# A nanobody against the helical face of an HPt domain

The surface covered by this nanobody lay on an HPt domain-containing protein from Rhodobacterales. It comprised two helical stretches, mixing acidic and hydrophobic side chains, and the short tail that ended the target sequence. All structures and effects on binding described here were computed, not measured.

Target sequence: MGQIYQICAGQAVAVGVDYEVIRNLKTAVGEAQYEEIAEAAAFNLADRLGRLERALREGDLTMTYRHALNICGVASQIGLVDVAKVASDVMTCTREGNMEGLSAVIGRLNRVAEASLFSVFELEA

Starting nanobody: DVQLQASGGGSVQAGGSLRLSCVASQNIFSTMNSGWYRQVPGSQRERVALILASIKLYAGSVEGRFTISRDNAKNSIYLQMNNLKPEDSAVYYCRASRGVSYWGQGTQVTVSS

Backbone model:
């Protein structure tokens, strides 16, 4: 929990998926409970990404920031460290009022989230 | 007790199309991860396409040829399969999951050369 908050608060984040986080979670709760947590987190992440894009389109920077914060937290919980990092960049761009950067980084967030979920669910390339 | 009913399989020549349907006995697809899986006898069941809220994911072998969709009003998900190949022959299963998994009974797809 404390490490998740540090990642969301702008700490530099490692590239990719942190399979050590995944292994530790599986060890702590067991395989069946892990699957429930991961599936719920994946649904939440995908739903929040849609809400984030809508908030940006409507110019609602408060909600853009809040959705990005939630995405960062959920992604960190299940080891999606690149998703968490890019979500943190969205938060930074929003606080700074950097509208050109914001559009670009949200596009990157969508791409990284899709690739990370593809990897976690082990779909063949 | 949720039940999924898969249908729409059949025999088709290579290059043809089929549309699979999966109807749930309750409105579950709006709140559960859902998808289509396939299995050839003697092999492990593999993921073909998933729908996670607004995100759709496809196995590389079907990318660009298959499309998953959801119709919440009909409690259904679908798999549109275009440009079918003999290697797509399998029993196709729909799944909905959120901790607990619900599986359809399967529908056979056979693609001939």
């Amino acid at each position: 929990m404390g490490q998740i908050y540090q990642i969301c608060a702008g700490q530099a984040v490692a590239v990719g998926v942190d399979y050590e986080v995944i292994r530790n979670l599986k060890t702590a709760v067991g395989e069946a409970q892990y699957e429930e947590i991961a599936e719920a987190a994946a649904f939440n992440l995908a739903d929040r990404l849609g809400r984030l894009e809508r908030a940006l389109r409507e110019g609602d920077l408060t909600m853009t920031y809040r959705h990005a914060l939630n995405i960062c937290g959920v992604a960190s919980q299940i080891g999606l460290v690149d998703v968490a990092k890019v979500a943190s960049d969205v938060m930074t761009c929003t606080r700074e009022g950097n509208m050109e950067g914001l559009s670009a980084v949200i596009g990157r967030l969508n791409r990284v989230a899709e690739a990370s979920l593809f990897s976690v669910f082990e779909l063949e390339a | 007790d949720v039940q999924l009913q898969a249908s729409g399989g059949g025999s088709v020549q290579a290059g043809g199309s089929l549309r699979l349907s999966c109807v749930a006995s309750q409105n579950i697809f709006s709140t559960m991860n859902s998808g289509w899986y396939r299995q050839v006898p003697g092999s492990q069941r593999e993921r073909v396409a998933l729908i996670l809220a607004s995100i759709k994911l496809y196995a590389g072998s079907v990318e660009g040829r298959f499309t998953i969709s959801r119709d919440n009003a009909k409690n259904s998900i679908y798999l549109q399969m275009n440009n079918l190949k003999p290697e797509d022959s399998a029993v196709y299963y729909c799944r909905a999951s959120r901790g607990v998994s619900y599986w359809g009974q399967g529908t056979q797809v056979t693609v001939s050369s």

Residues were numbered sequentially along each chain, without an antibody numbering scheme. At the outset, the binder's CDR2 lay across target Phe43, Ala46, Asp47, Leu117 and Phe121, CDR3 gathered around target Glu39, and the framework reached the tail. Each mutant was made from the best design so far, the incumbent, and compared with it.

## The CDR1 margin and the far end of CDR2

Ser30Thr left predicted binding essentially unchanged and was not kept. Serine and threonine at this CDR1 position both merely grazed target Phe43, so the extra methyl group apparently had little to act on.

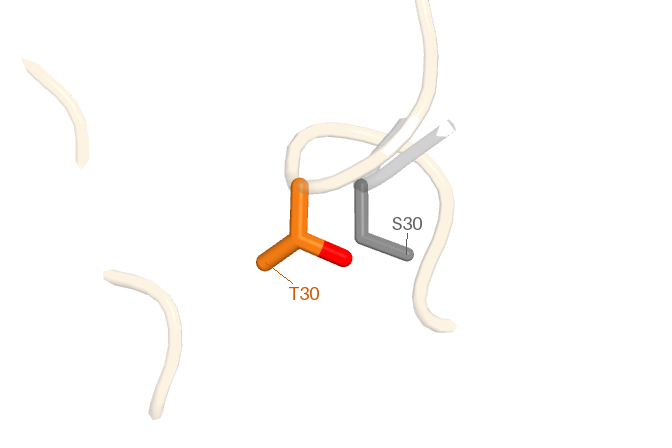
Ser30Thr, with the old side chain gray and the new one orange; target residues, blue in the close-ups, were too distant to be drawn here. Here and below, any dashes link polar atoms that lie close in one sampled model; the discussion ignores those that don't recur across predictions.

Lys56Pro was predicted to destabilize the complex. The CDR2 lysine had only brushed target Glu114, yet the mutant could not be placed reliably. Proline restricts the backbone and lacks an amide hydrogen, so it may have distorted the loop.

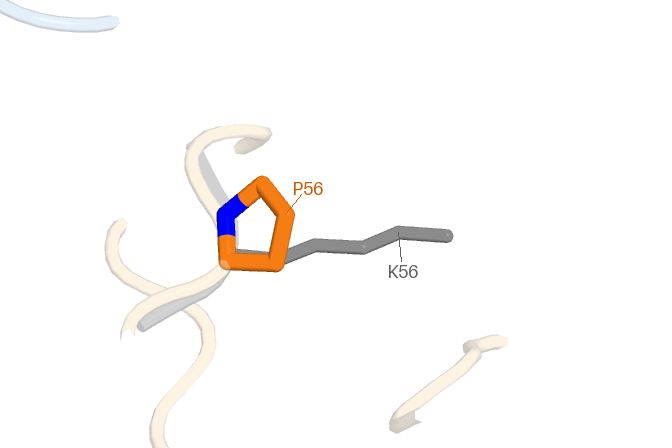
Lys56Pro, with no target residue near enough to be drawn.

Ser30Arg + Ile55Phe + Leu57Tyr greatly reduced predicted binding. Binder Ser30 had been peripheral, while Ile55 had rested on target Ala46 and Leu57 on target Leu117. With all three enlarged, no dependable binding arrangement emerged. Crowding was plausible, but no single edit could be blamed.

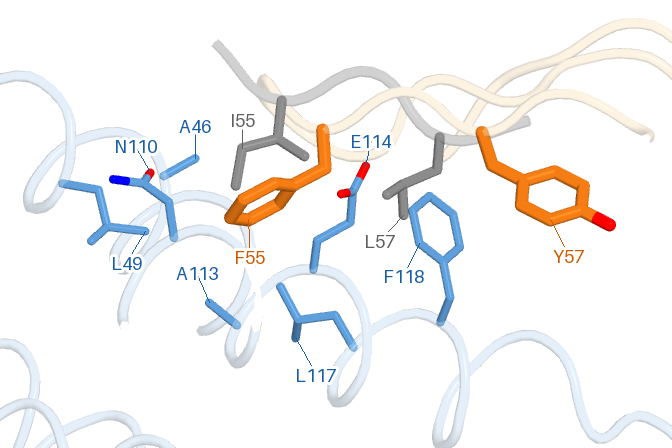
Ile55Phe and Leu57Tyr among target residues including Ala46, Leu49, Glu114, Leu117 and Phe118.

## The helix bearing target Glu39, Phe43 and Ala46

The CDR3 mutant Ser97Arg was inferior by the score. Serine had formed a hydrogen bond with target Glu39, whereas the arginine mutant had no well-defined placement. Although a positive charge generally suits a glutamate, this position may have had room only for a short donor.

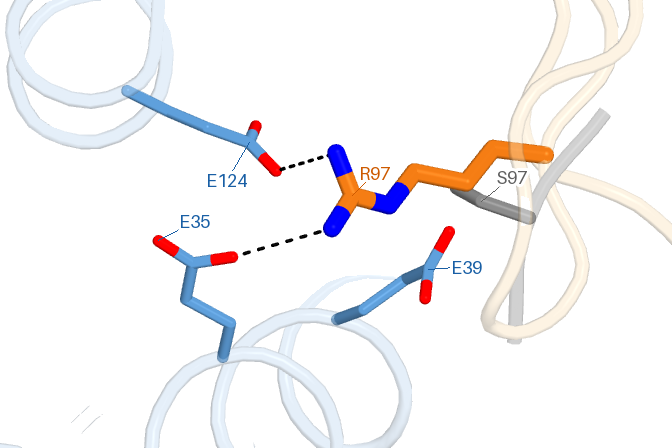
Ser97Arg with target Glu35, Glu39 and Glu124.

With Ser54His, predicted binding improved greatly, and the mutant became the incumbent. The CDR2 serine had donated a hydrogen bond to the backbone of target Ala46, while histidine only skimmed target Asp47, an exchange that did not explain the gain. The benefit may have been indirect: in the binder's framework, Tyr37 and Arg45 now lay against target Leu123, and Arg47 hydrogen-bonded to the backbone of target Phe118.

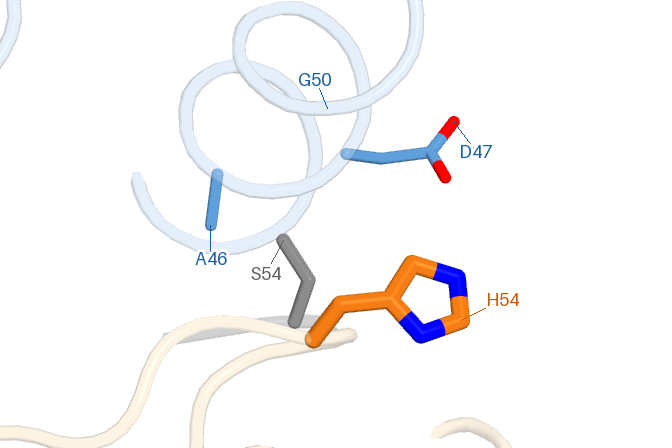
Ser54His with target Ala46, Asp47 and Gly50.

Ala53Leu + Tyr58His reduced predicted binding. Leucine covered the same target residues as alanine, Phe43, Ala46 and Asp47, and binder position 58 stayed at the fringe of target Phe118. The binder shifted, however. It gained contacts, including His54 with target Ala46, but its Asn33 left target Phe121, and its Tyr37 and Arg45 left target Leu123. The trade appeared unfavorable, though the two edits could not be separated.

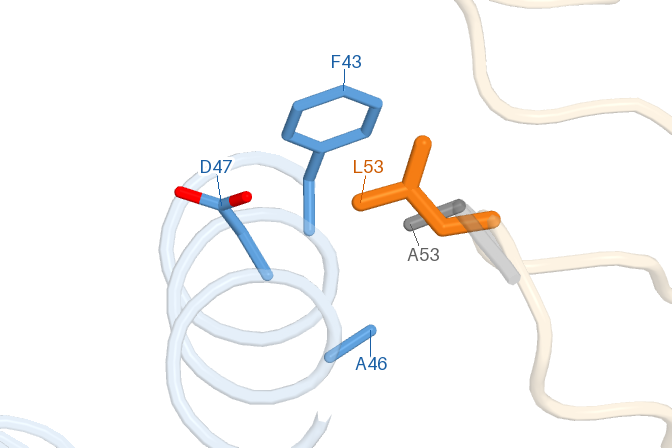
Ala53Leu with target Phe43, Ala46 and Asp47.

Leu52Ile + Ala53Leu + Arg98Asn was superior by the score, and all three edits were carried forward. Binder position 52 exchanged target Leu117 for Ala42 while keeping Phe121, Leu53 retained alanine's partners, and Asn98 gave up arginine's contact with target Phe43. The binder shifted with much the same gains and losses as in the preceding mutant, so these did not explain the opposite outcome. Isoleucine's branching may have fitted the helix better, but its contribution was not isolated.

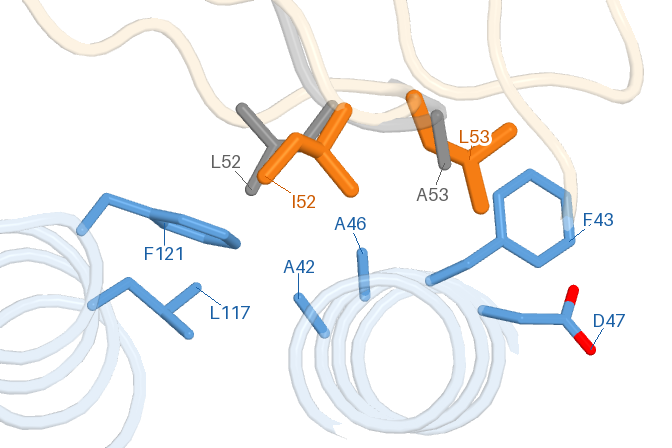
Leu52Ile and Ala53Leu with target Ala42, Phe43, Ala46, Asp47, Leu117 and Phe121.

## The target's C-terminal tail

Ala59Lys was predicted to stabilize the complex and joined the incumbent. Alanine had scarcely reached target Leu123 and Glu124, whereas lysine lay against target Ala125 and hydrogen-bonded to its backbone. Next door, binder Gly60 moved its backbone hydrogen bond from target Glu124 to Leu123. A long, positive side chain probably suited this acidic end of the chain.

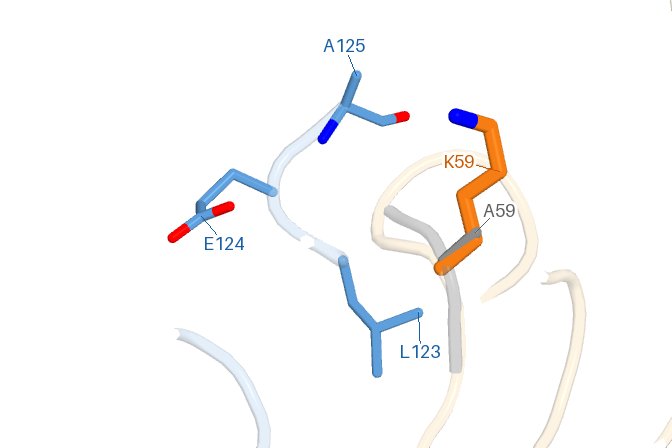
Ala59Lys with target Leu123, Glu124 and Ala125.

At the same position, Lys59Glu sharply reduced predicted binding. Where lysine had held target Ala125, glutamate yielded no trustworthy model of the complex. Repulsion from target Glu124 and the terminal carboxylate would fit the order of preference: lysine, then alanine, then glutamate.

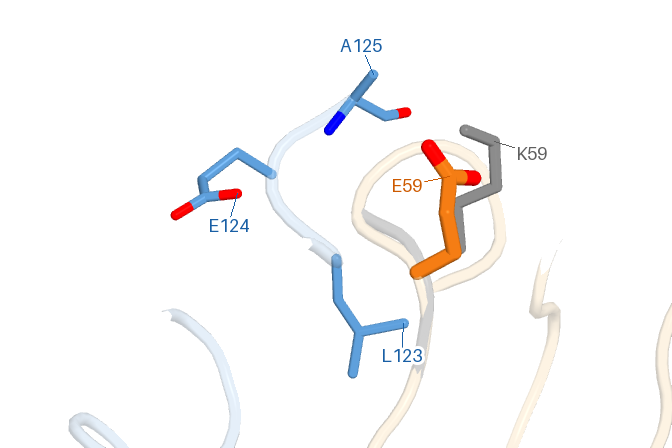
Lys59Glu, laid onto the incumbent's pose, with target Leu123, Glu124 and Ala125.

## The surface between target Phe43 and Phe121

Met32Leu + Leu53Phe proved far inferior by the score. Binder position 32 remained marginal to target Phe43, and Phe53 met target Phe43, Ala46 and Asp47 just as leucine had. The backbone bond from binder Gly60 slipped back to target Glu124. These modest changes did not account for so large a loss; either a rigid ring at 53 or altered CDR1 packing could have contributed.

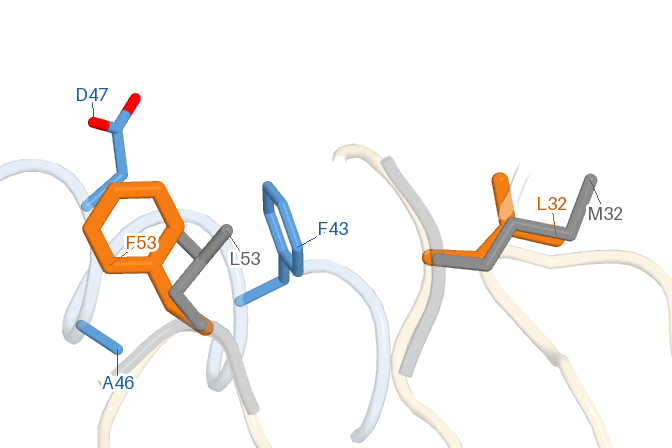
Met32Leu and Leu53Phe with target Phe43, Ala46 and Asp47.

Leu57Val + Arg95Asn was predicted to destabilize the complex severely. Binder Leu57 had spanned target Glu114, Leu117 and Leu123, and Arg95 had formed a salt bridge with target Glu39. The mutant sat in a different orientation, with Val57 against target Glu39 and Phe121 and Asn95 lacking a consistent partner. Two anchors seemed to have gone together, and the cost of each was unknown.

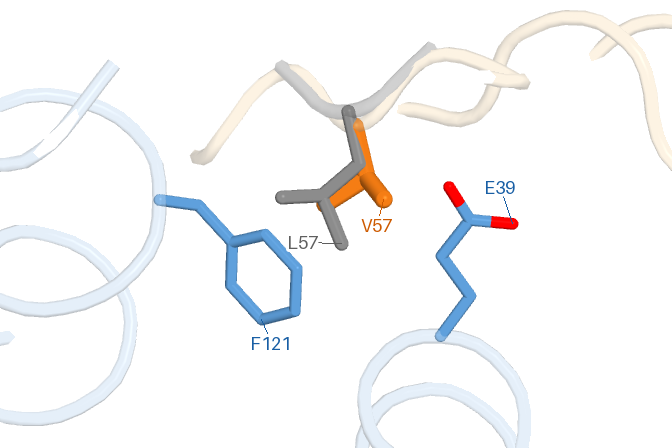
Leu57Val with target Glu39 and Phe121, the old binder laid onto the new pose.

Asn33Tyr + Tyr58His improved predicted binding and supplied a new incumbent. In CDR1, asparagine had hydrogen-bonded to the backbone of target Glu39 and touched target Phe43. Tyrosine instead lay against target Glu39 and Phe121, its broad ring plausibly bridging the two helical stretches. Binder position 58 still only grazed target Phe118 and Leu123, and binder Arg47 lost a hydrogen bond to the backbone of target Phe121.

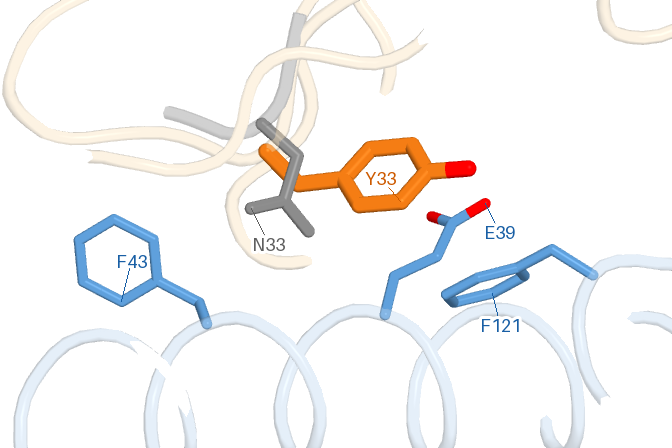
Asn33Tyr with target Glu39, Phe43 and Phe121.

Predicted binding was much reduced by Ile55Lys. Isoleucine had covered target Ala46, but lysine lay against target Glu114 without forming a salt bridge. The binder shifted and, despite some new contacts, its Tyr33 parted from target Phe121 and its His54 from target Ala46. A nearby acid was apparently poor compensation for a compact hydrophobic fit.

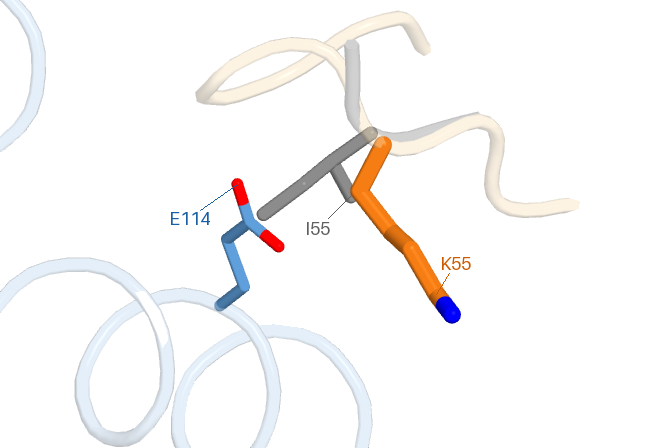
Ile55Lys with target Glu114, the old binder laid onto the new pose.

Ile52His + Leu53Trp + Arg95Gln was far inferior by the score. The two aliphatic residues had together covered target Ala42, Phe43, Ala46 and Asp47, while the arginine had paired with target Glu39. The mutant could not be positioned with any certainty. Added bulk against the helix, loss of the positive charge, or both could have been responsible.

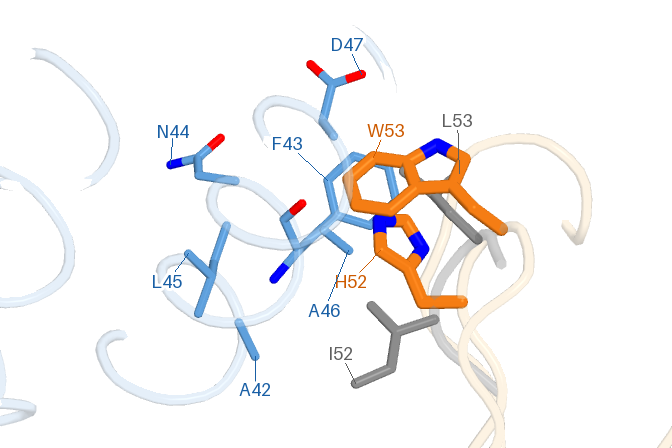
Ile52His and Leu53Trp, laid onto the incumbent's pose, with target residues Ala42 through Asp47.

## The rim near target Phe118

The reversion His58Tyr left predicted binding about the same, so histidine stayed. Either ring made only glancing contact with target Phe118 and Leu123. Because this mutant retained binder Tyr33, it separated the earlier pair of edits and indicated that Asn33Tyr had provided their benefit.

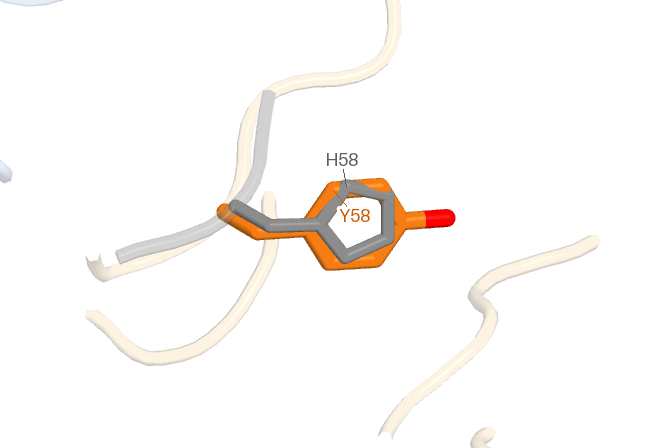
His58Tyr, with no target residue near enough to be drawn.

## Around target Glu39, Ala42 and Phe121

Arg95Lys was level with the incumbent by the score and was not adopted. Lysine preserved the salt bridge to target Glu39, and hydrogen bonds appeared from binder Tyr37 to target Glu39 and from binder Ser101 to target Glu36. Positive charge seemed to matter more than arginine's particular shape. This agreed with the poor showing of asparagine and glutamine here, although neither had been tested alone.

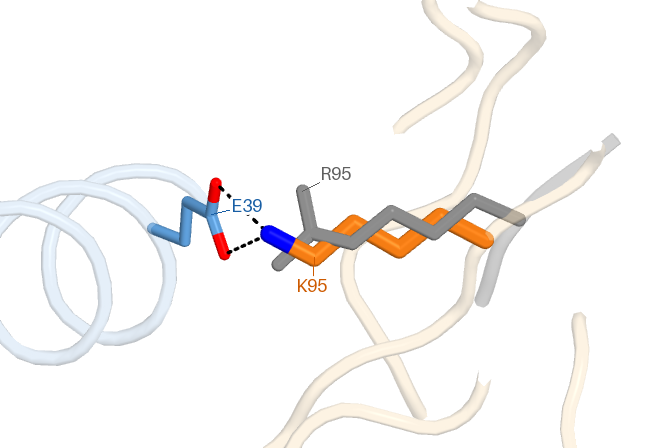
Arg95Lys with target Glu39.

Predicted binding was effectively unchanged by Ile52Val, and isoleucine was retained. Valine kept the contacts with target Ala42 and Phe43 and added Ala46. Both side chains are hydrophobic and branch close to the backbone, so isoleucine's extra carbon appeared dispensable.

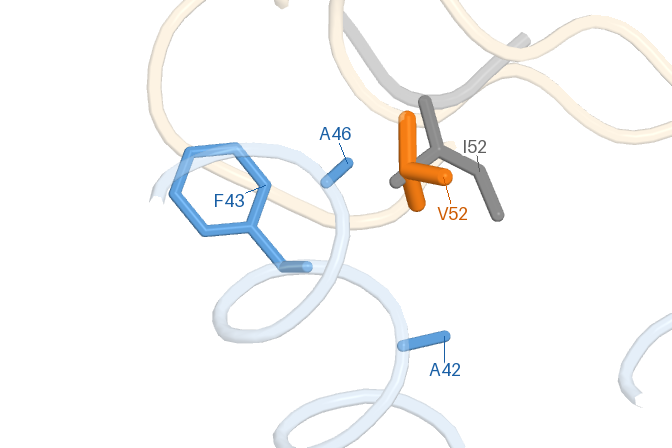
Ile52Val with target Ala42, Phe43 and Ala46.

Leu50Phe was predicted to destabilize the complex. Leucine had rested on target Phe121, and phenylalanine reached both Phe121 and Leu123. Other contacts formed too, including a salt bridge from binder Arg95 to target Glu36, but binder Tyr33 lost its hold on target Phe121. The larger ring may have displaced an interaction worth more than those it added.

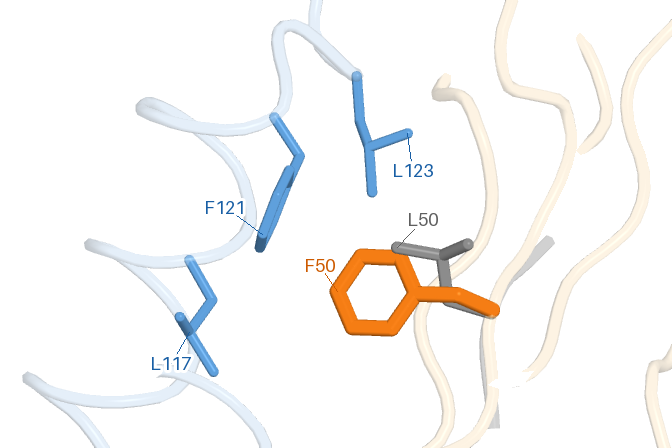
Leu50Phe with target Leu117, Phe121 and Leu123.

## The interface as a whole

The best design overall carried Asn33Tyr + Leu52Ile + Ala53Leu + Ser54His + Tyr58His + Ala59Lys + Arg98Asn. It was far superior to the starting nanobody by the score, and its interface was modelled with confidence.

Final nanobody: DVQLQASGGGSVQAGGSLRLSCVASQNIFSTMYSGWYRQVPGSQRERVALIILHIKLHKGSVEGRFTISRDNAKNSIYLQMNNLKPEDSAVYYCRASNGVSYWGQGTQVTVSS

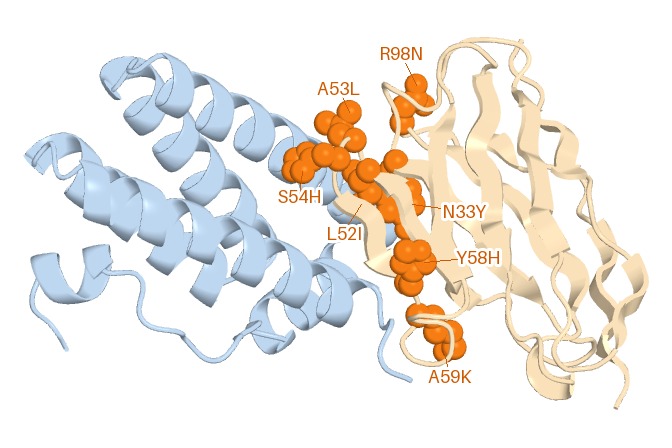
The final complex, with the target pale blue, the binder pale orange and the side chains that differ from the start as orange spheres.

The predictions favored a CDR2 face of medium-sized aliphatic side chains: Leu50 on target Phe121, isoleucine or valine at 52 on target Ala42 and Phe43, Leu53 and Ile55 around target Ala46, and Leu57 across target Glu114, Leu117 and Leu123. Rings were favored at two binder positions, with His54 ending up against target Ala46 and Tyr33 spanning target Glu39 and Phe121.

Around this hydrophobic center, the predictions favored positive charge facing the target's acids. Target Glu39 was served by arginine or lysine at binder position 95, by the small donor Ser97, and by framework Arg47, which also paired with target Glu35. At the tail, binder Gly60 made a backbone hydrogen bond to target Leu123. Lysine was preferred at binder position 59, although its bond to target Ala125 was not among the final model's main contacts.

The edits to avoid, on these predictions, were proline at binder position 56, glutamate at 59, lysine at 55, arginine at 97 and phenylalanine at 50. Combinations that put aromatic rings at 52, 53, 55 or 57, or removed the charge at 95, were also strongly disfavored, though the share of each edit remained unresolved.